# Nanobody mutations against a lysozyme inhibitor LprI family protein

The target was a lysozyme inhibitor LprI family protein from Sphingomonadaceae, possibly a single domain of it.

Target sequence: MAAFGLAGSALADSTSSRASPCWSKGGTFHIVECFSKVGAQSDVELNSLYRKITRVLGPEDLRQLQNSERLWVAYRDATCKAEKSLWNGGTGGNPAYLACVDDETQHRLDYLQTTYRLRLQKLEL

Starting nanobody, numbered sequentially along the chain: QVQLQESGGGLVMTGGSLRLSCAVSGRTSSVNAAAWFRQAPGKEREFVSGMNLDIGVTYSADSVKDRFTISRDKTKNTVYLQMNSLKPEDTAVYYCAASKYKSPPLLARDDLDVYWGQGTQVTVSS

This is the structural model for those sequences.
Amino acid sequence: MAAFGLAGSALADSTSSRASPCWSKGGTFHIVECFSKVGAQSDVELNSLYRKITRVLGPEDLRQLQNSERLWVAYRDATCKAEKSLWNGGTGGNPAYLACVDDETQHRLDYLQTTYRLRLQKLEL
Amino acid sequence: QVQLQESGGGLVMTGGSLRLSCAVSGRTSSVNAAAWFRQAPGKEREFVSGMNLDIGVTYSADSVKDRFTISRDKTKNTVYLQMNSLKPEDTAVYYCAASKYKSPPLLARDDLDVYWGQGTQVTVSS
């Protein structure tokens, strides 16, 4: 039984929305407000990145990206609606939905940054 | 399938107020979020304020959050932007947008199955 040398490190949270300080706000209204602000900021970052990418893509690559983004938005909305439904209409449903949307948006931001990195480097020149 | 028409723009003095209206017609049941964007000459279109119509949550850009309020009248299928304490940097063409998507994706892109109005000019003079 050698599990006791790890005090303080075994419960470290990730940077996901589950670890968000928004959850510690007082009451559902304030949690929803907090996640709405975080989501808007994430959305602005995604918009900015997307516009940079589209400026360096040829027509066919742009068409493929636009199609993937349309499918991704539909996926995100469906996934987060499914998560919300687990609350059966309870007050935690809207916070869970908004946190899910933020998580999915952050994952998409990371994906686009990574996948299009070489194209984006051309803009910085 | 969905048509948007903005109105209420015009010329106003610094510190004044305007209320923009966006009438939504056509297949309004497919609209789940609405937003206002603006574009000043020589600049990219930028997000101003938006609303998830399912849960009623609103979002506003930091530059306007204490001065502009988005709202709706469900019985008239109309979305409003109340603009108070107007500044010269608020001068732009304002566009209403609507989307079938329920949350921040409307804020993300103008080309993701988003319906746009023709725009209304707002000019704030000193």

All structures and binding outcomes described here were computed, not measured.

## CDR3 near target Asn47 and Tyr50

Step 1, P105L in CDR3, gave a far better predicted binder and became the working design. The starting nanobody could not be placed reliably, whereas Leu105 now lay against target Ala40 and Asp43, its backbone hydrogen-bonded to target Asn47. Leucine may have supplied useful nonpolar surface, freed the loop from proline's constraint, or both.

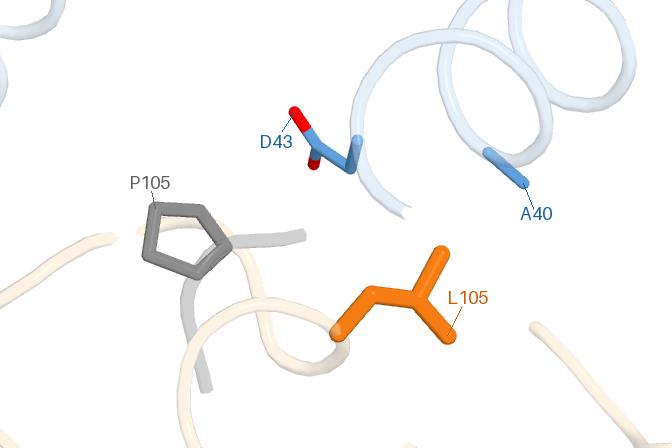
P105L by target Ala40 and Asp43, with the old binder laid onto the new pose (old side chain gray, new orange, target residues blue). Throughout, dashed lines are the polar contacts of just the one model drawn; a bond that most other predictions lack is treated as absent in the text.

Step 2, D111R, was far inferior to the working design by the score. Binder Asp111 had touched and hydrogen-bonded to target Tyr50; with arginine, no dependable binding mode emerged. A long cation may have been a poor match near target Arg70.

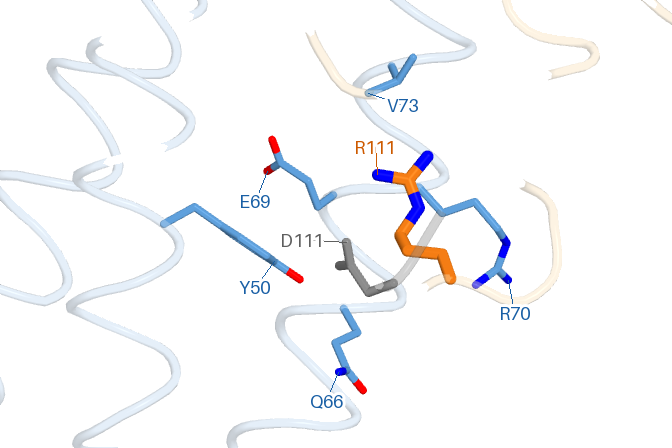
D111R with target Tyr50, Glu69 and Arg70.

In step 3, R109Q made a much poorer predicted binder. Binder Arg109 had rested on target Asn47 and Tyr50 and formed a salt bridge with Glu69. The variant's placement was uncertain, plausibly because the shorter, neutral glutamine could not replace that charge pair.

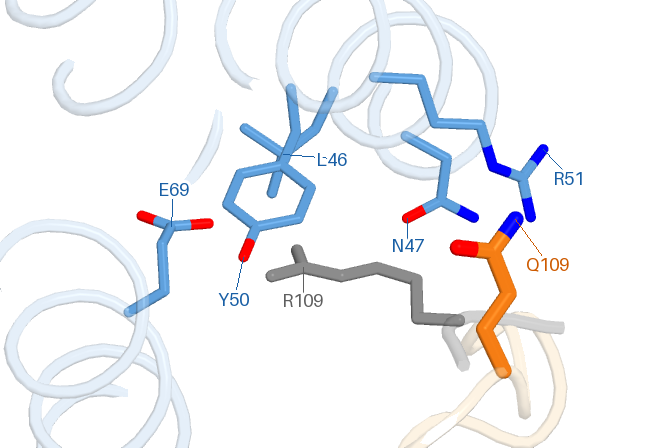
R109Q laid onto the earlier pose, near target Asn47, Tyr50 and Glu69.

## CDR2 and CDR3 around target Ala40 and Val73

Step 4, Y101L, was inferior by the score. Leucine still met target Val73, as tyrosine had, but binder Ser103 lost its hydrogen bond to target Asp43. The aromatic ring may have helped position the neighboring stretch of loop.

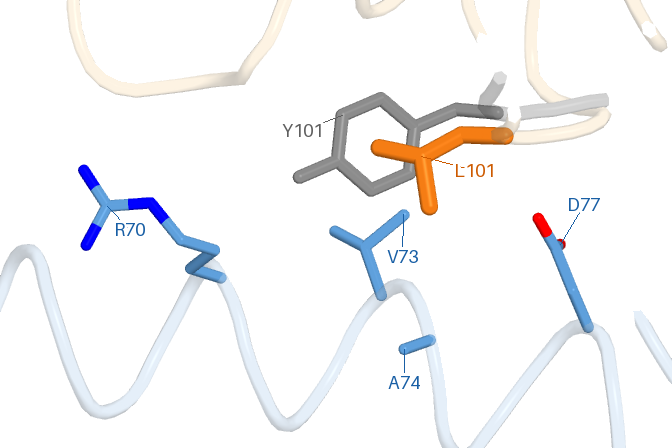
Y101L beside target Val73, Ala74 and Asp77.

Y59L, in CDR2, yielded a far poorer predicted binder in step 5. Tyr59 had spanned target Ser36 and Ala40, while leucine reached only Ala40. A new contact between binder Tyr101 and target Ala74 did not compensate, suggesting that these small helix residues were better covered by a broad ring.

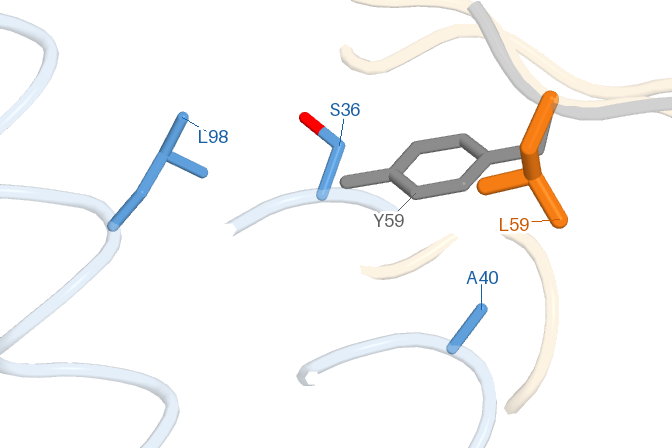
Y59L with target Ser36, Ala40 and Leu98.

Step 6, Y101E, proved far inferior by the score. Binder Tyr101 had leaned on target Val73, and with glutamate the complex could no longer be modelled confidently. A carboxylate probably suited this nonpolar spot, close to acidic target Asp77, even less than leucine had.

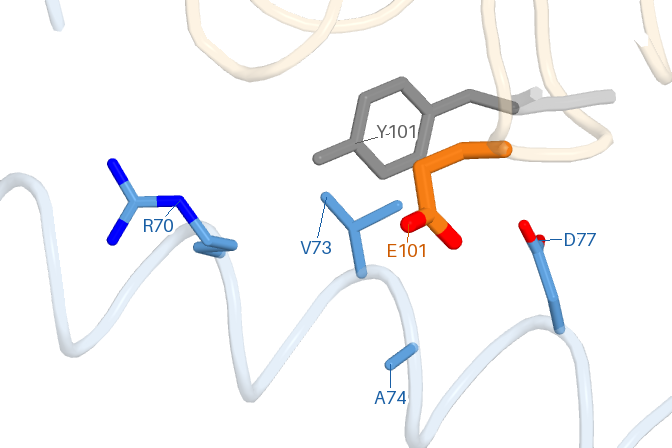
Y101E near target Arg70, Val73 and Asp77.

With L106K, step 7 produced a much poorer predicted binder. Binder Leu106 had sat against target Asp43 and Val73, but the lysine variant found no reliable placement. Despite the nearby acid, the cost of partly burying a charge may have outweighed any attraction.

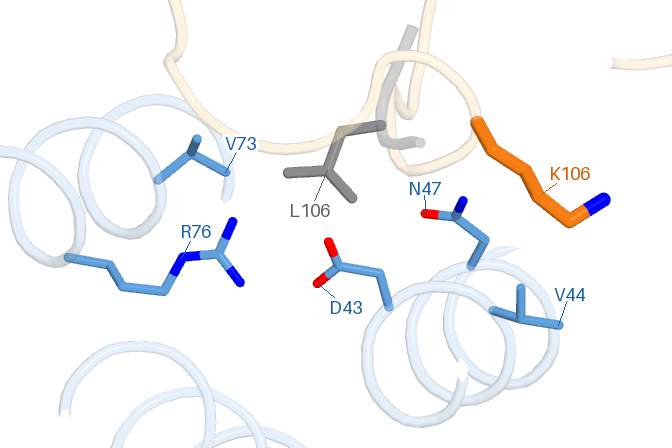
L106K laid onto the earlier pose, among target Asp43, Val73 and Arg76.

Step 8, V57I, left the score about unchanged and was not kept. Binder Val57 had only grazed target Val32, Ser36 and Leu98. Isoleucine made fuller contact with Val32, while binder Asp111 lost its hydrogen bond to target Tyr50. These changes may have cancelled out or mattered little.

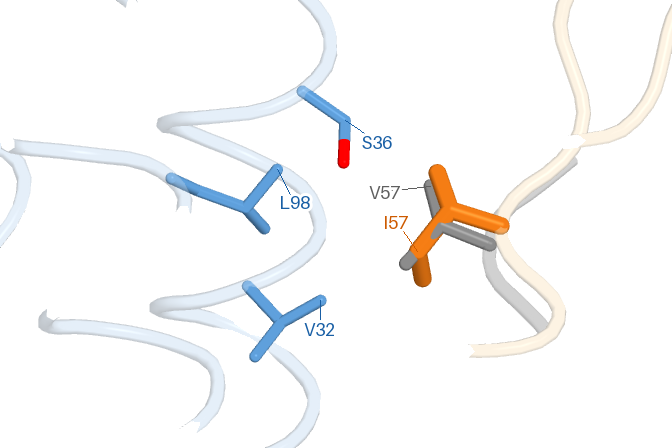
V57I with target Val32, Ser36 and Leu98.

## CDR3 along the target helix from Gln66 to Lys81

Step 9, K102T, gave a better predicted binder and joined P105L in the working design. Binder Lys102 had contacted target Asp77 but held its positive charge near target Lys81. Threonine kept the packing and backbone hydrogen bond with Asp77 and added hydrogen bonds to target Asp77 and Tyr97. Elsewhere, binder Asp54 gained a salt bridge to target Lys84, and binder Asp111 lost its bond to target Tyr50. Reduced repulsion and the new polar contacts probably contributed to the gain.

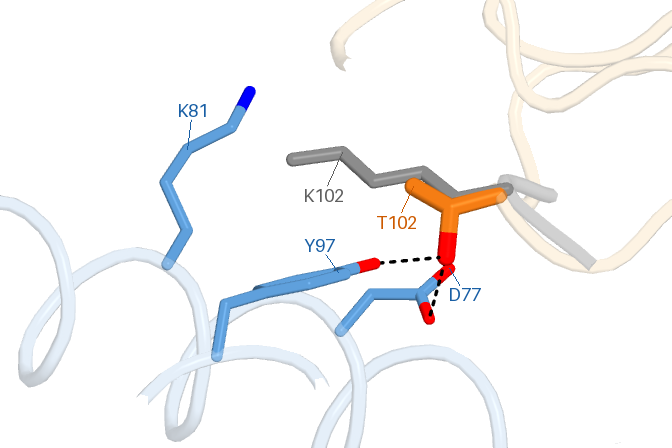
K102T among target Asp77, Lys81 and Tyr97.

In step 10, D111I was inferior by the score. The backbone hydrogen bond to target Arg70 survived, but side-chain contact shifted from target Tyr50 and Gln66 to Gln66 and Glu69. Binder Arg109 lost its packing against target Asn47 and Glu69, so the branched isoleucine may have disturbed the surrounding loop.

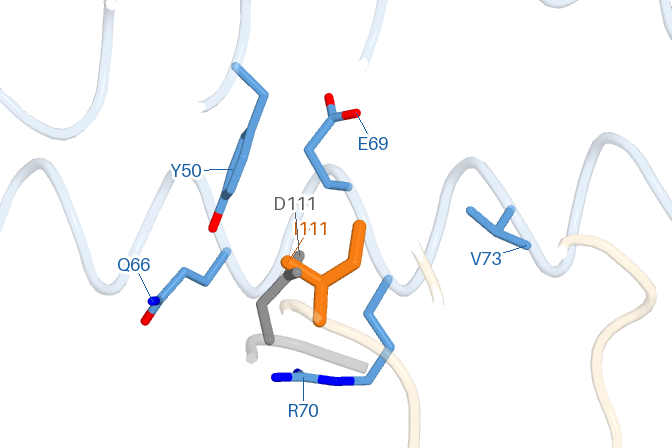
D111I with target Tyr50, Gln66, Glu69 and Arg70.

Step 11, R109V/D111V, made a far poorer predicted binder. Val109 merely brushed target Asn47, giving up arginine's contact with Tyr50 and salt bridge to Glu69. Val111 kept the backbone bond to target Arg70 and added packing against Glu69 and Arg70. Binder Thr102 also lost its packing with target Asp77, and binder Leu105 its backbone bond to target Asn47. Step 3 made the missing arginine a likely cause, although neither valine was tested alone.

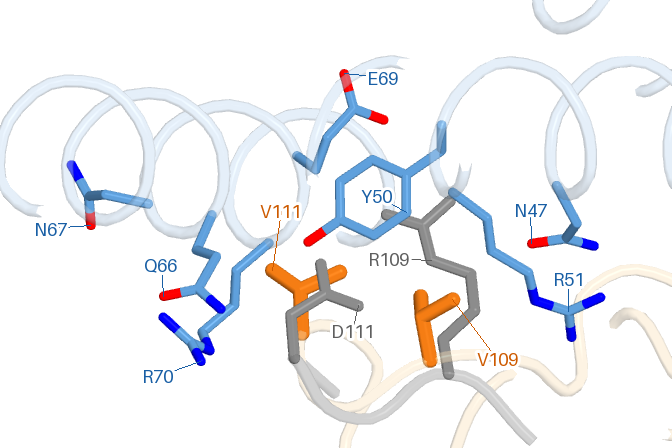
R109V/D111V near target Asn47, Tyr50, Glu69 and Arg70.

A33S/D111G, in step 12, was superior by the score, and both mutations entered the working design. Binder position 33, in CDR1, made no steady target contact before or after. Gly111 gave up contact with target Tyr50 and Gln66 but kept the backbone bond to Arg70. Binder Arg109 traded packing against target Asn47 and Glu69 for a hydrogen bond to Asn47, and the backbone of binder Asp110 bonded to target Tyr50. Glycine's flexibility may have let the loop resettle, but its effect could not be separated from that of Ser33.

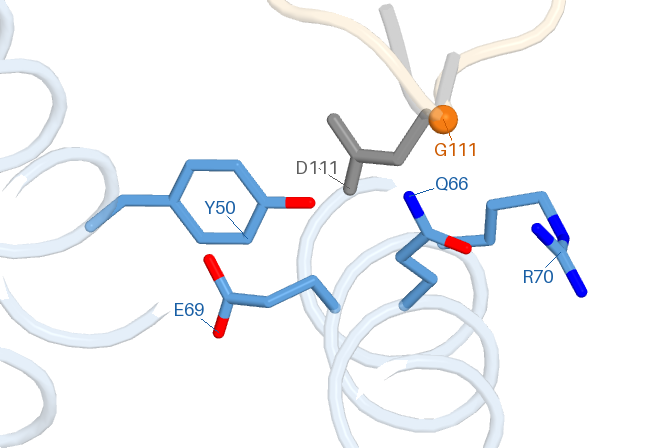
D111G beside target Tyr50, Gln66, Glu69 and Arg70.

Step 13, the double reversion T102K/G111D, gave a poorer predicted binder. Lys102 touched target Asp77 and Tyr97 and kept its backbone bond, but lacked threonine's side-chain hydrogen bonds. Asp111 regained contact with target Tyr50 and Gln66 and hydrogen-bonded to Tyr50, which lost its bond to the backbone of binder Asp110. Binder Arg109 again rested on target Asn47. The result agreed with steps 9 and 12 without showing which reversion cost more.

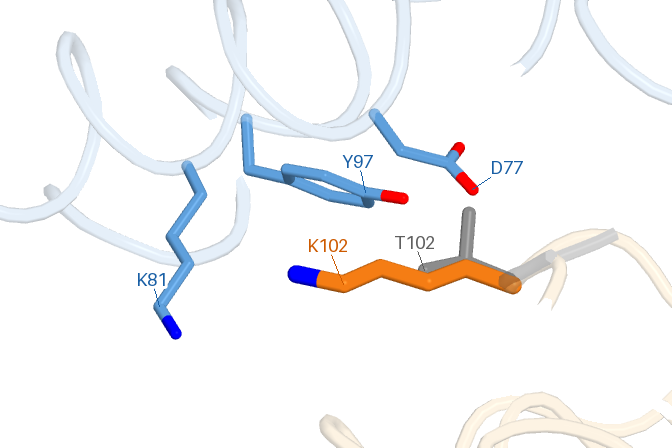
T102K with target Asp77, Lys81 and Tyr97.

## Contacts with target Asp43, Lys81 and Lys84

By the score, S103V in step 14 was far inferior. Binder Ser103 had hydrogen-bonded to target Asp43, whereas valine lay against target Arg76. Replacing a small hydroxyl side chain with a branched nonpolar one likely deprived the carboxylate of a useful partner.

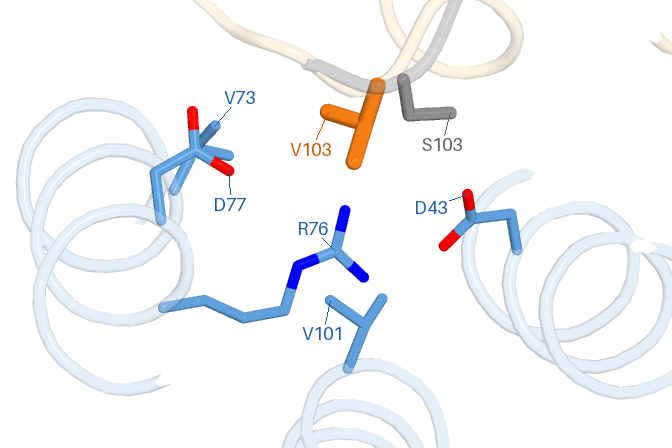
S103V among target Asp43, Val73, Arg76 and Asp77.

Step 15, N32W in CDR1, gave a comparable predicted binder and was not carried forward. Binder Asn32 had scarcely reached target Lys81, and tryptophan settled against it. The added contact brought no clear gain, perhaps because this spot was largely exposed to solvent.

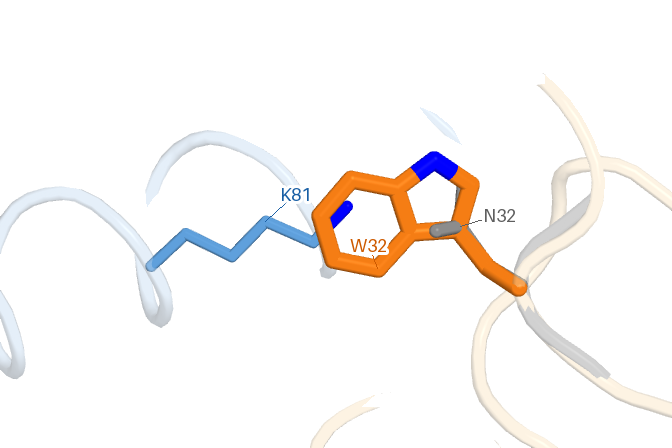
N32W beside target Lys81.

In step 16, D54G/S103V made a much poorer predicted binder. Gly54 had no steady target contact, losing aspartate's salt bridge to target Lys84. Val103 again exchanged the bond to target Asp43 for contact with Arg76, and binder Leu106 lost its packing against that aspartate. S103V alone had already caused a large drop, so the cost of D54G remained unknown.

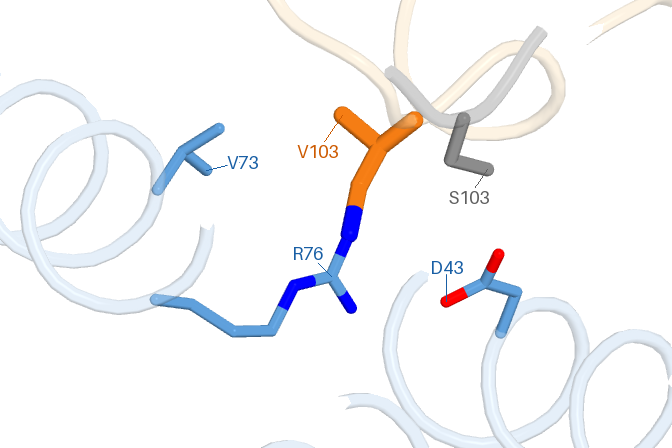
S103V with target Asp43, Val73 and Arg76.

## The whole interface

The best design came from step 12. It carried A33S/K102T/P105L/D111G and was a far better predicted binder than the starting nanobody, with a confidently modelled interface.

Final sequence: QVQLQESGGGLVMTGGSLRLSCAVSGRTSSVNSAAWFRQAPGKEREFVSGMNLDIGVTYSADSVKDRFTISRDKTKNTVYLQMNSLKPEDTAVYYCAASKYTSPLLLARDGLDVYWGQGTQVTVSS

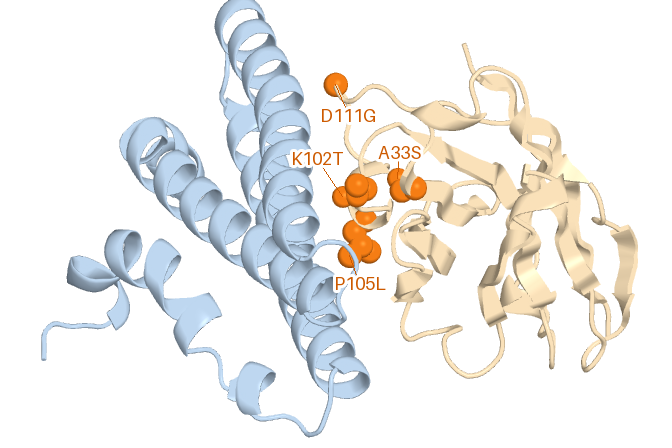
The final complex, with the target pale blue, the binder pale orange and side chains that differ from the start as orange spheres.

The predictions favored a binder that laid CDR3 across the target's helices. Its nonpolar contacts came from Leu105 on target Ala40 and Asp43, Leu106 on target Asp43 and Val73, and Tyr101 on target Val73. Small hydroxyl side chains suited the target's acids, with Thr102 bonding to Asp77 and Ser103 to Asp43. Binder position 109 favored arginine, long and charged enough to pair with target Glu69. Position 111 held target Arg70 through its backbone and did best as glycine, tested only alongside Ser33.

In CDR2, the predictions preferred the ring of Tyr59 over target Ser36 and Ala40. Binder Asp54 paired with target Lys84, and binder Ile55 covered target Asn94, Tyr97 and Leu98, though neither was probed alone.

The predictions disfavored proline at binder position 105, glutamate at 101, lysine at 102 or 106, leucine in place of either tyrosine, valine at 103, the loss of Arg109, and bulky side chains at 111. Extra bulk at binder positions 32 and 57 offered no clear predicted benefit.